# Reviewing a minibinder against a cyanobacterial glycosyltransferase-like protein

The target is a protein from Cyanophyceae that contains a glycosyltransferase subfamily 4-like N-terminal domain, and the sequence used here may be just one domain of it. The binding site combines helical surface near the target's C-terminus with two helices from the middle of the chain and nearby loops. A 66-residue minibinder faces it with its second and third helices.

Target sequence: MLAKRRGHVALISVHADPATLATNGIASVQSAYVKKLGEGLAKVGWQVDMFTRYTDPEQLAEVDHLDGCRTIRLMAGEAAPLSADETYQALPDFVKAFIQYQSKSGILYPLIHTNSWLSGWVGLELKQRQLIKLIHTHHALGSDRYHDATTVPMLASAQINTEKACQEAADQVIALHPEGESSYHGAIASDGAATVDELDVIYRSLLHQLHCEFFAVQSVS

Starting binder: MFTEEEIEEQVKKYAKEYGLSPRVEAAVRKFARKHLKNVGSINDDELRYIVAQVVYIDELRKEAEQ

Folding the sequences together gives this model.
């Protein structure tokens, strides 16, 4: 019946839009990574919705990449490029918009996979509200360079605290190595094909855990 | 916005309307109260989403057993 479909997963990439065609800089690296990952996961049977914020009022609300993989843009803050600080301030609106999207679409996301700390913040809020498994990918320091650009002390604290909270609360944490300069914080080094296969196993395991934990707890009580 | 008493009443309504088993109804009630405690509020859209989540997880269990 549903044996061919693995289920829905929401890949959250607030500041790095997977559907962006031409970008340079650190956000474009994450954008390309998330797009490639989403497409690969869809090819093995996941229904992948990649969520990001509008940065231009003329952008499409949805962009189809391939069967089972699309980008969905949510209104969170002004539909314009934002600084890291402005994006952080918009995260509560992103959570609201995501929940509103769920309500309107009727789509259930038992798996929420966040990319970088800004998205991790959203994932933590969603885990408090919903019956989900949270996967958080820490993009190594080269990918999260807010302290290298125009970082303010408050924003650096927010990043550190959010990453610590993700380490403690996420059901799985994945660390991506940049070009050889950072040590692992999680289990898995980045490799395109191997990353998809490893995530497929992880996602299936977490979905099974959600299913089993729900019933095991109820049957004892 | 629902109070704890309104959650109880609304869950009973949904259980009748959608034919929820006692197990599903109990799980919906439990998670709705947990949401209220964690978030501080819950509305009907959020409660409907919880119903959908519990039903979906229950269907996954049934399918795995076949």
């Amino acid at each position: 019946m549903l044996a061919k479909r693995r289920g829905h997963v929401a890949l959250i990439s607030v500041h790095a839009d997977p559907a962006t065609l031409a970008t340079n800089g650190i956000a474009s690296v994450q954008s390309a990574y998330v797009k490639k990952l989403g497409e690969g996961l869809a090819k093995v049977g996941w229904q992948v919705d990649m969520f990001t914020r509008y940065t231009d009022p003329e952008q499409l609300a949805e962009v189809d990449h391939l069967d089972g993989c699309r980008t969905i843009r949510l209104m969170a803050g002004e539909a314009a490029p934002l600084s890291a600080d402005e994006t952080y301030q918009a995260l509560p609106d992103f959570v609201k918009a995501f929940i509103q999207y769920q309500s309107k679409s009727g789509i259930l996301y038992p798996l929420i996979h966040t990319n970088s700390w800004l998205s991790g913040w959203v994932g933590l809020e969603l885990k408090q509200r919903q019956l989900i498994k949270l996967i958080h990918t820490h993009h190594a320091l080269g990918s999260d360079r807010y302290h290298d650009a125009t970082t303010v002390p408050m924003l650096a604290s927010a990043q550190i605290n959010t990453e610590k909270a993700c380490q403690e609360a996420a059901d799985q944490v994945i660390a991506l190595h940049p070009e050889g300069e950072s040590s692992y914080h999680g289990a898995i080094a980045s490799d395109g094909a191997a990353t998809v296969d490893e995530l497929d196993v992880i996602y299936r395991s977490l979905l099974h855990q959600l299913h089993c934990e729900f019933f095991a707890v109820q049957s004892v009580s | 916005m629902f109070t704890e008493e309104e959650i109880e009443e609304q869950v009973k309504k949904y259980a009748k309307e959608y034919g929820l088993s006692p197990r599903v109804e109990a799980a919906v009630r439990k998670f709705a109260r947990k949401h209220l405690k964690n978030v501080g509020s819950i509305n009907d859209d959020e409660l409907r989403y919880i119903v959908a989540q519990v039903v979906y997880i229950d269907e996954l269990r049934k399918e795995a057993e076949q």

All structures and outcomes here are model predictions, so experiments might show something different. Each mutant is built on the running best, initially the starting binder, and compared with it. Edits always refer to the binder.

## The surface around target Q102, L108 and Q130

Y49M replaces a helix 3 tyrosine that hydrogen-bonds to target Q102 and lies against Q102, L108 and Q130. The calculation favors the mutant, which becomes the running best. Methionine keeps only the Q102 contact, without the hydrogen bond. Meanwhile, binder Q53 takes over from A52 against target L108, and binder E63 forms a salt bridge with target R5. A slimmer, flexible side chain may let the helix settle more comfortably.

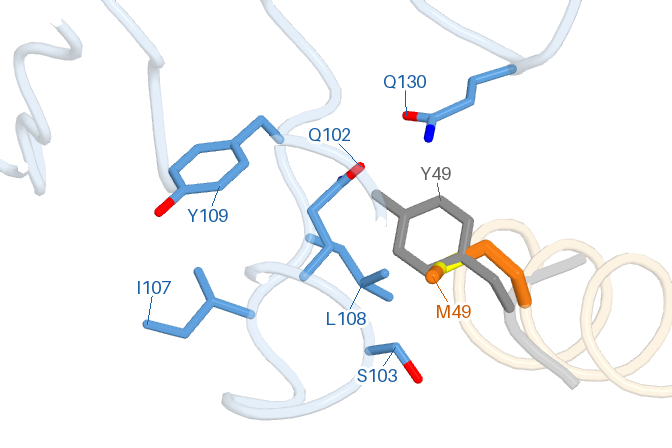
Y49M beside target Q102, L108 and Q130, with the old side chain in gray, the new one in orange and target residues in blue. In every panel, a dashed line is a polar contact in that particular model; the text follows the consensus of the predictions, so the two can differ.

R23H+F31R+M49A alters both interface helices. Binder R23 rests on target F215, F31 on L131 and F214, and M49 on Q102. Predicted binding is much weaker, and the model cannot place the binder reliably. A charged arginine beside hydrophobic L131 and F214 is a plausible cause, but its effect cannot be separated from the other edits.

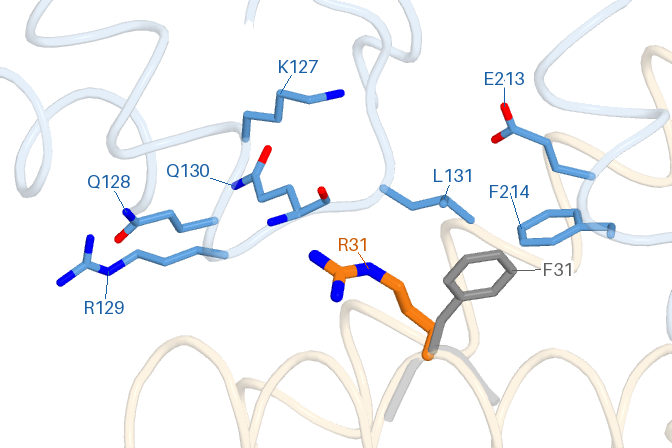
F31R with target R129, Q130, L131 and F214.

Q53N shortens a helix 3 glutamine that lies against target L108 and Q130. This mutant is disfavored by the calculation. With no dependable pose, its contacts are unknown. Asparagine keeps the amide but has less reach and suits helices less well, and either could matter.

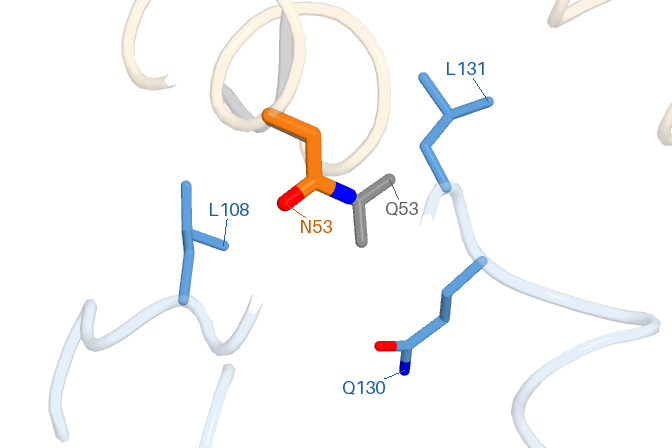
Q53N with target L108, Q130 and L131.

V39L+Q53D+I57M changes the valine touching target R129, the same glutamine, and an isoleucine nestled among target P110, L210, H211 and F214. The calculation strongly disfavors the combination, again leaving the binder's position uncertain. Aspartate brings both a shorter chain and a charge next to target L108, though this mutant alone cannot show which edit is responsible.

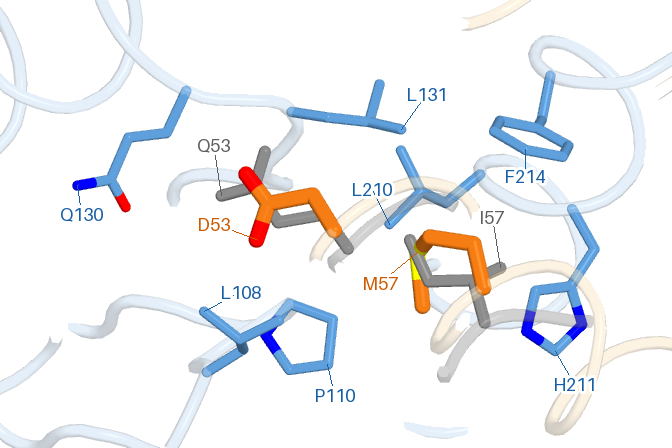
I57M and Q53D with target L108, Q130, L131, L210, H211 and F214.

## Contacts from target F215 to R129 and the N-terminal loop

R23Q removes the charge from the helix 2 residue resting on target F215. Predicted binding is essentially unchanged, so the running best still carries only Y49M. The glutamine touches target Q218 instead, suggesting that the arginine's contact with F215 is replaceable.

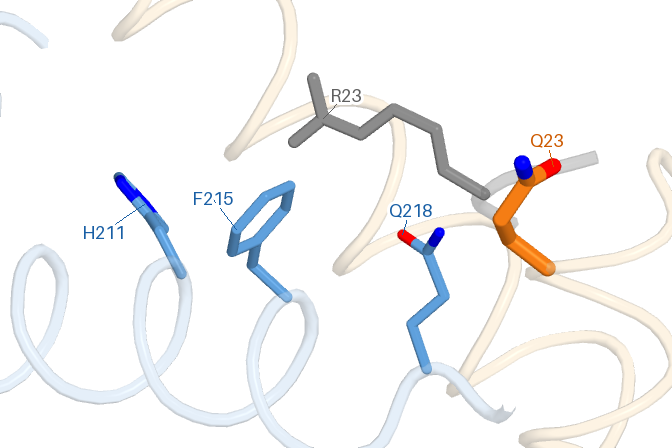
R23Q near target H211, F215 and Q218.

V39A trims the helix 2 valine that meets target R129. The calculation has no real preference, and valine stays. Alanine makes no consistent contact with the target, so this small patch of packing probably contributes little.

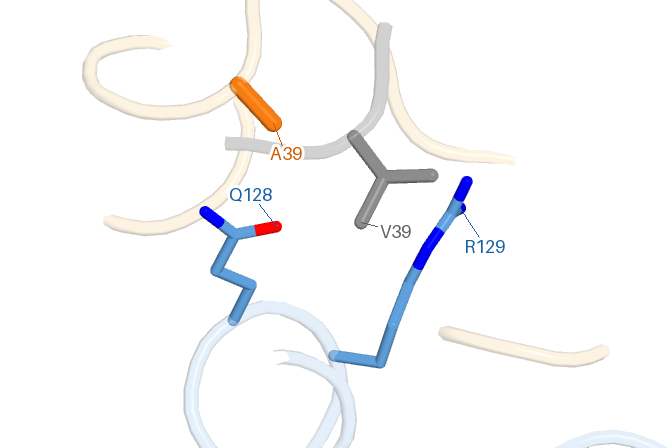
V39A beside target Q128 and R129.

A64Y puts a large aromatic residue near the end of helix 3, where alanine only grazes target K4. The result is level with the running best, and the edit is not kept. Tyrosine finds no lasting partner on the target, so its extra surface appears to go unused.

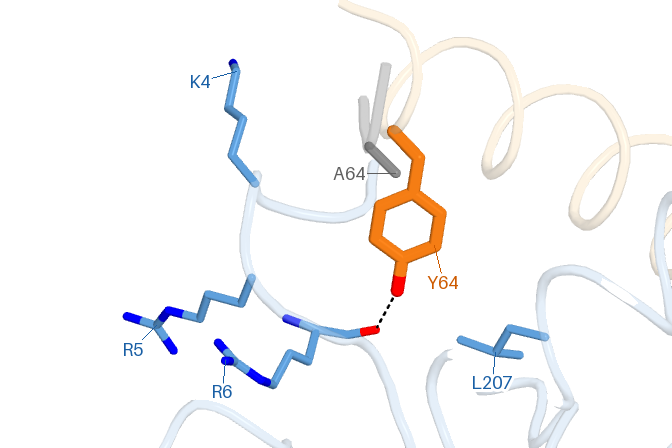
A64Y near target K4, R5, R6 and L207.

Q53D, on its own, swaps the glutamine against target L108 and Q130 for aspartate. Predicted binding is far weaker, and no reliable complex emerges. This edit could therefore account for the earlier result with V39L+Q53D+I57M. Asparagine and aspartate are both shorter than glutamine, which points to a need for reach. The larger penalty for aspartate may reflect the cost of shielding a charge from water.

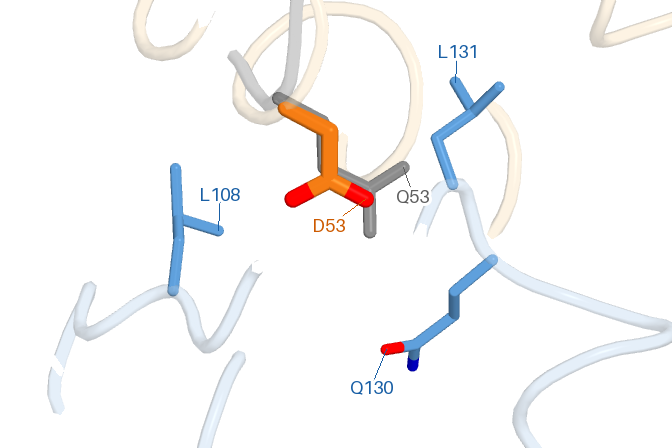
Q53D with target L108, Q130 and L131.

E63G removes the helix 3 glutamate that forms a salt bridge with target R5. There is little change in predicted binding, and E63 is retained. Glycine has no regular contact with the target. The salt bridge seems dispensable, as ion pairs exposed to water often are, and is unlikely to explain the gain from Y49M.

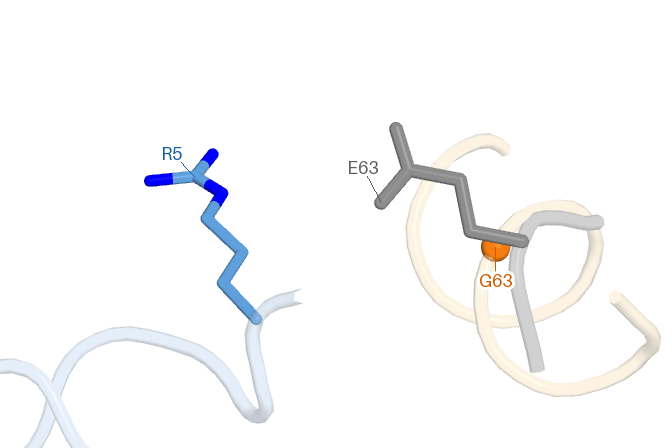
E63G and target R5.

## The face formed by target L131, H211 and F214

F31V shrinks the helix 2 phenylalanine lying against target L131 and F214. The calculation neither favors nor disfavors it, and the running best stands. Valine reaches both residues, while binder E63 leans on target R5 and the backbone of binder Q66 hydrogen-bonds to target K4. An aromatic ring appears unnecessary at position 31.

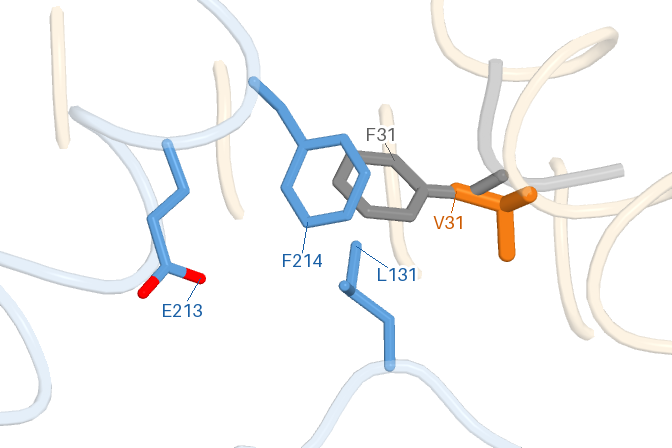
F31V with target L131, E213 and F214.

R61M replaces a helix 3 arginine that both touches and hydrogen-bonds to target H211. Predicted binding is stronger, making Y49M+R61M the running best. Methionine stays against H211 and also reaches target A3, although binder H35 loses its hydrogen bond to the backbone of target R129. A long, uncharged side chain may preserve the useful packing while removing a positive charge near the target's basic N-terminal loop.

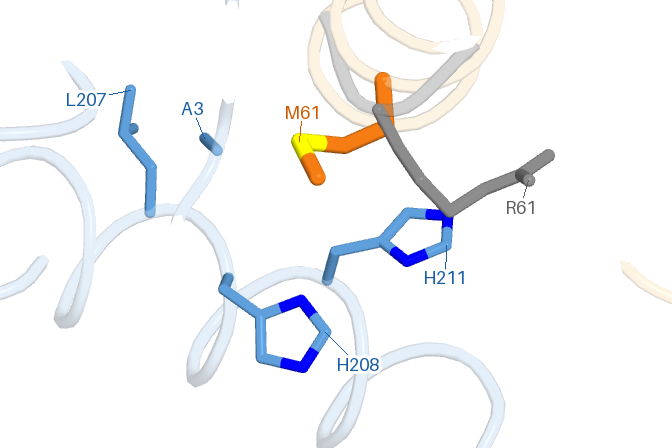
R61M with target A3, L207, H208 and H211.

V54L enlarges a helix 3 valine that sits against target F214 and F215. The two designs are about equal in predicted binding, so valine remains. Leucine adds target L131, and the bond from binder H35 to R129 returns. However, binder K30 loses its hydrogen bond to the backbone of target E213, and F31 loses touch with that residue too. The gains and losses may cancel.

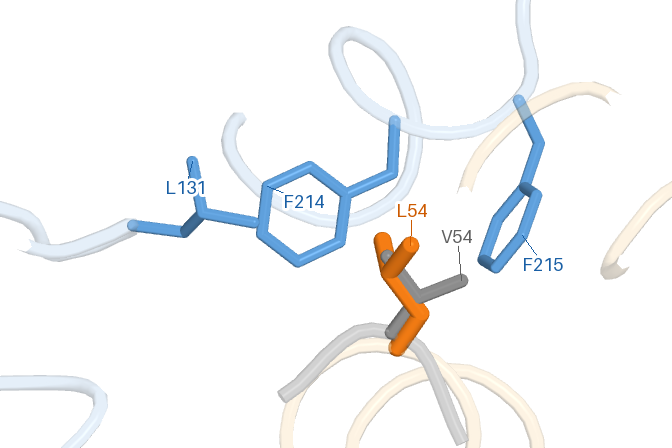
V54L with target L131, F214 and F215.

## Along helix 3, from target P110 to the N-terminal loop

F31T+Y56Q+M61A reduces three large binder side chains. F31 contacts target L131, E213 and F214, Y56 covers L108 and P110, and M61 meets A3 and H211. The mutant is heavily disfavored by the calculation. Threonine only brushes L131 and F214, glutamine keeps just L108, and alanine just H211. Binder Q53 also slips off target L131, and I57 off P110. Thinner packing across the interface is the likely cause, with no single edit clearly to blame.

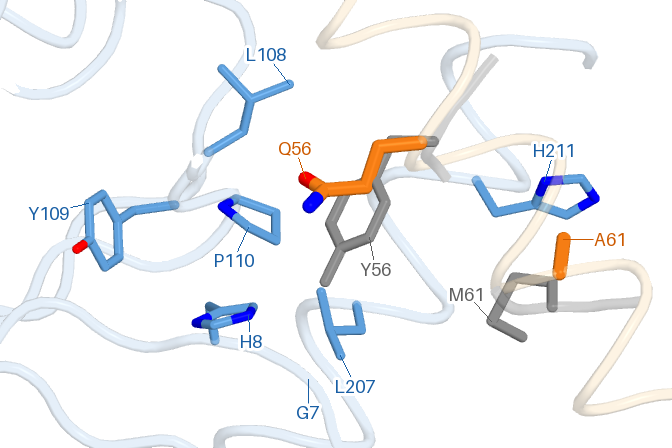
Y56Q and M61A with target L108, P110, L207 and H211.

A64G removes a methyl group that, in the current running best, touches target K4 and R5. Predicted binding holds about steady, and the edit is not adopted. Glycine retains only a faint contact with K4. Since tyrosine is also neutral here, position 64 seems to have little influence.

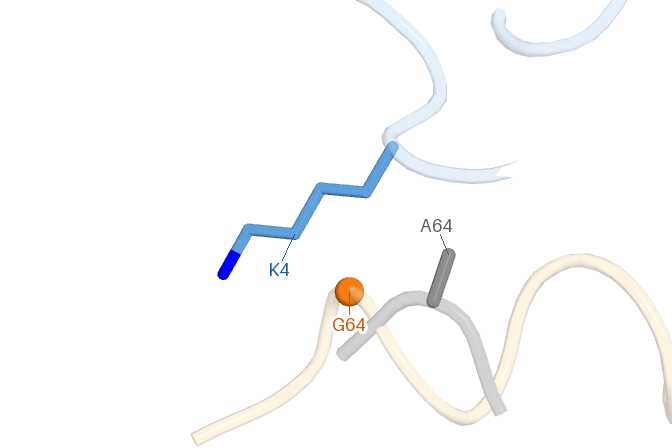
A64G near target K4, with the old binder superimposed on the new pose.

Y56F takes the hydroxyl off the ring covering target L108 and P110. The calculation disfavors this edit. Phenylalanine keeps both contacts, so the local packing does not explain the result. Helix 2 gains contacts with target Q128 and R129 but loses some with E213 and F215. The hydroxyl may help set the binder's position, perhaps through a polar interaction near target H8.

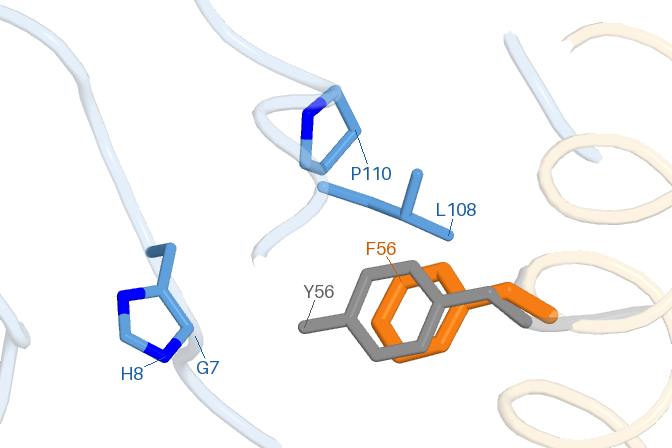
Y56F with target G7, H8, L108 and P110.

L60Q makes a helix 3 residue polar where leucine leans on target R5. Predicted binding comes out weaker. Glutamine has no persistent target contact, and binder F31 and M49 lose target E213 and L108, respectively. New hydrogen bonds from binder H35 and N38 to the backbone of target R129 and Q128 do not make up the difference. Leucine probably suits the nonpolar stem of R5 better than an amide does.

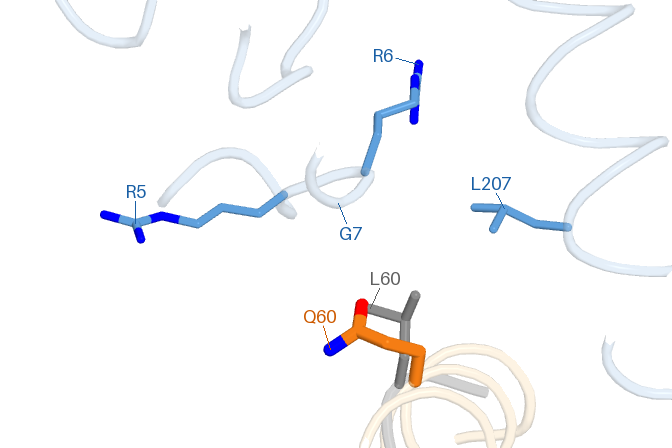
L60Q near target R5, G7 and L207.

## Where both helices meet target F214

A27P+F31Q+I57L edits three binder residues that share target F214. A27 also touches F215, F31 touches L131 and E213, and I57 touches P110, L210 and H211. Predicted binding is much stronger, and the mutant becomes the running best.

Proline keeps both phenylalanine contacts. Glutamine still lies against L131 and F214 and adds a hydrogen bond to the backbone of target Q130. Leucine holds L210 and H211 while trading P110 and F214 for L131. Elsewhere, binder K30 meets F214, and H35 and N38 bond to the backbone of R129 and Q128, while binder V24, M49 and V54 lose contact with F215, L108 and F214, respectively.

The gain may come from a closer fit around L131 together with the new Q130 bond, but no edit is tested alone. The H35 and N38 bonds also appear with L60Q, so they are not enough by themselves.

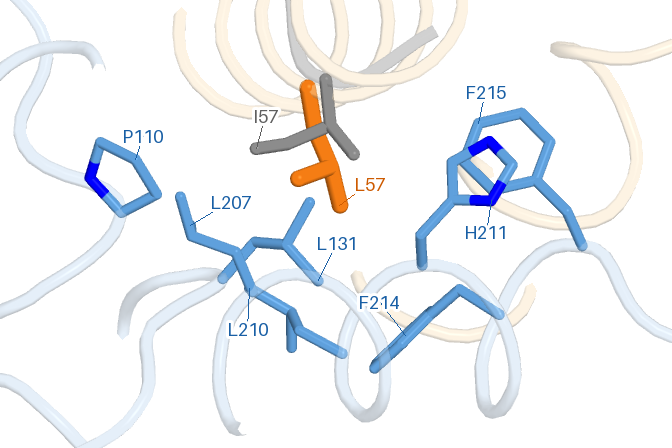
I57L among target P110, L131, L210, H211 and F214.

## What the target wants from a binder

The overall best is A27P+F31Q+Y49M+I57L+R61M, with far stronger predicted binding than the starting binder and a confidently modelled interface.

Final binder: MFTEEEIEEQVKKYAKEYGLSPRVEAPVRKQARKHLKNVGSINDDELRMIVAQVVYLDELMKEAEQ

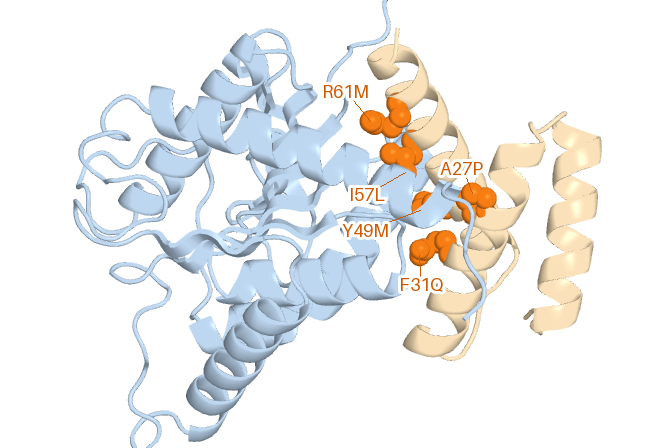
The whole final complex, with the target in pale blue, the binder in pale orange and side chains that differ from the start as orange spheres.

The predictions favor a helix 3 that combines nonpolar packing with well-placed polar groups. Glutamine is preferred at 53, where in the final model it spans target L108, Q130 and L131 and hydrogen-bonds to Q130 and the L131 backbone. Tyrosine is preferred at 56, covering target L108 and P110 and now bonding to the H8 backbone. Leucine suits 60, beside target G7 and L207. Methionine suits both 49, against target Q102 and S103, and 61, against L207, H208 and H211.

Around target L131, L210, F214 and F215, the calculation favors binder P27, Q31 and L57 as a set, with helix 2 hydrogen-bonding along the target backbone from Q128 to Q130. Positions 23, 39, 54, 63 and 64 tolerate the single edits tried, as does 31 with valine.

The predictions argue against a shorter side chain at 53, especially an acidic one, against removing the hydroxyl at 56, and against glutamine at 60. They also disfavor shrinking 31, 56 and 61 together. Arginine at 31 is suspect, though it is tested only in combination.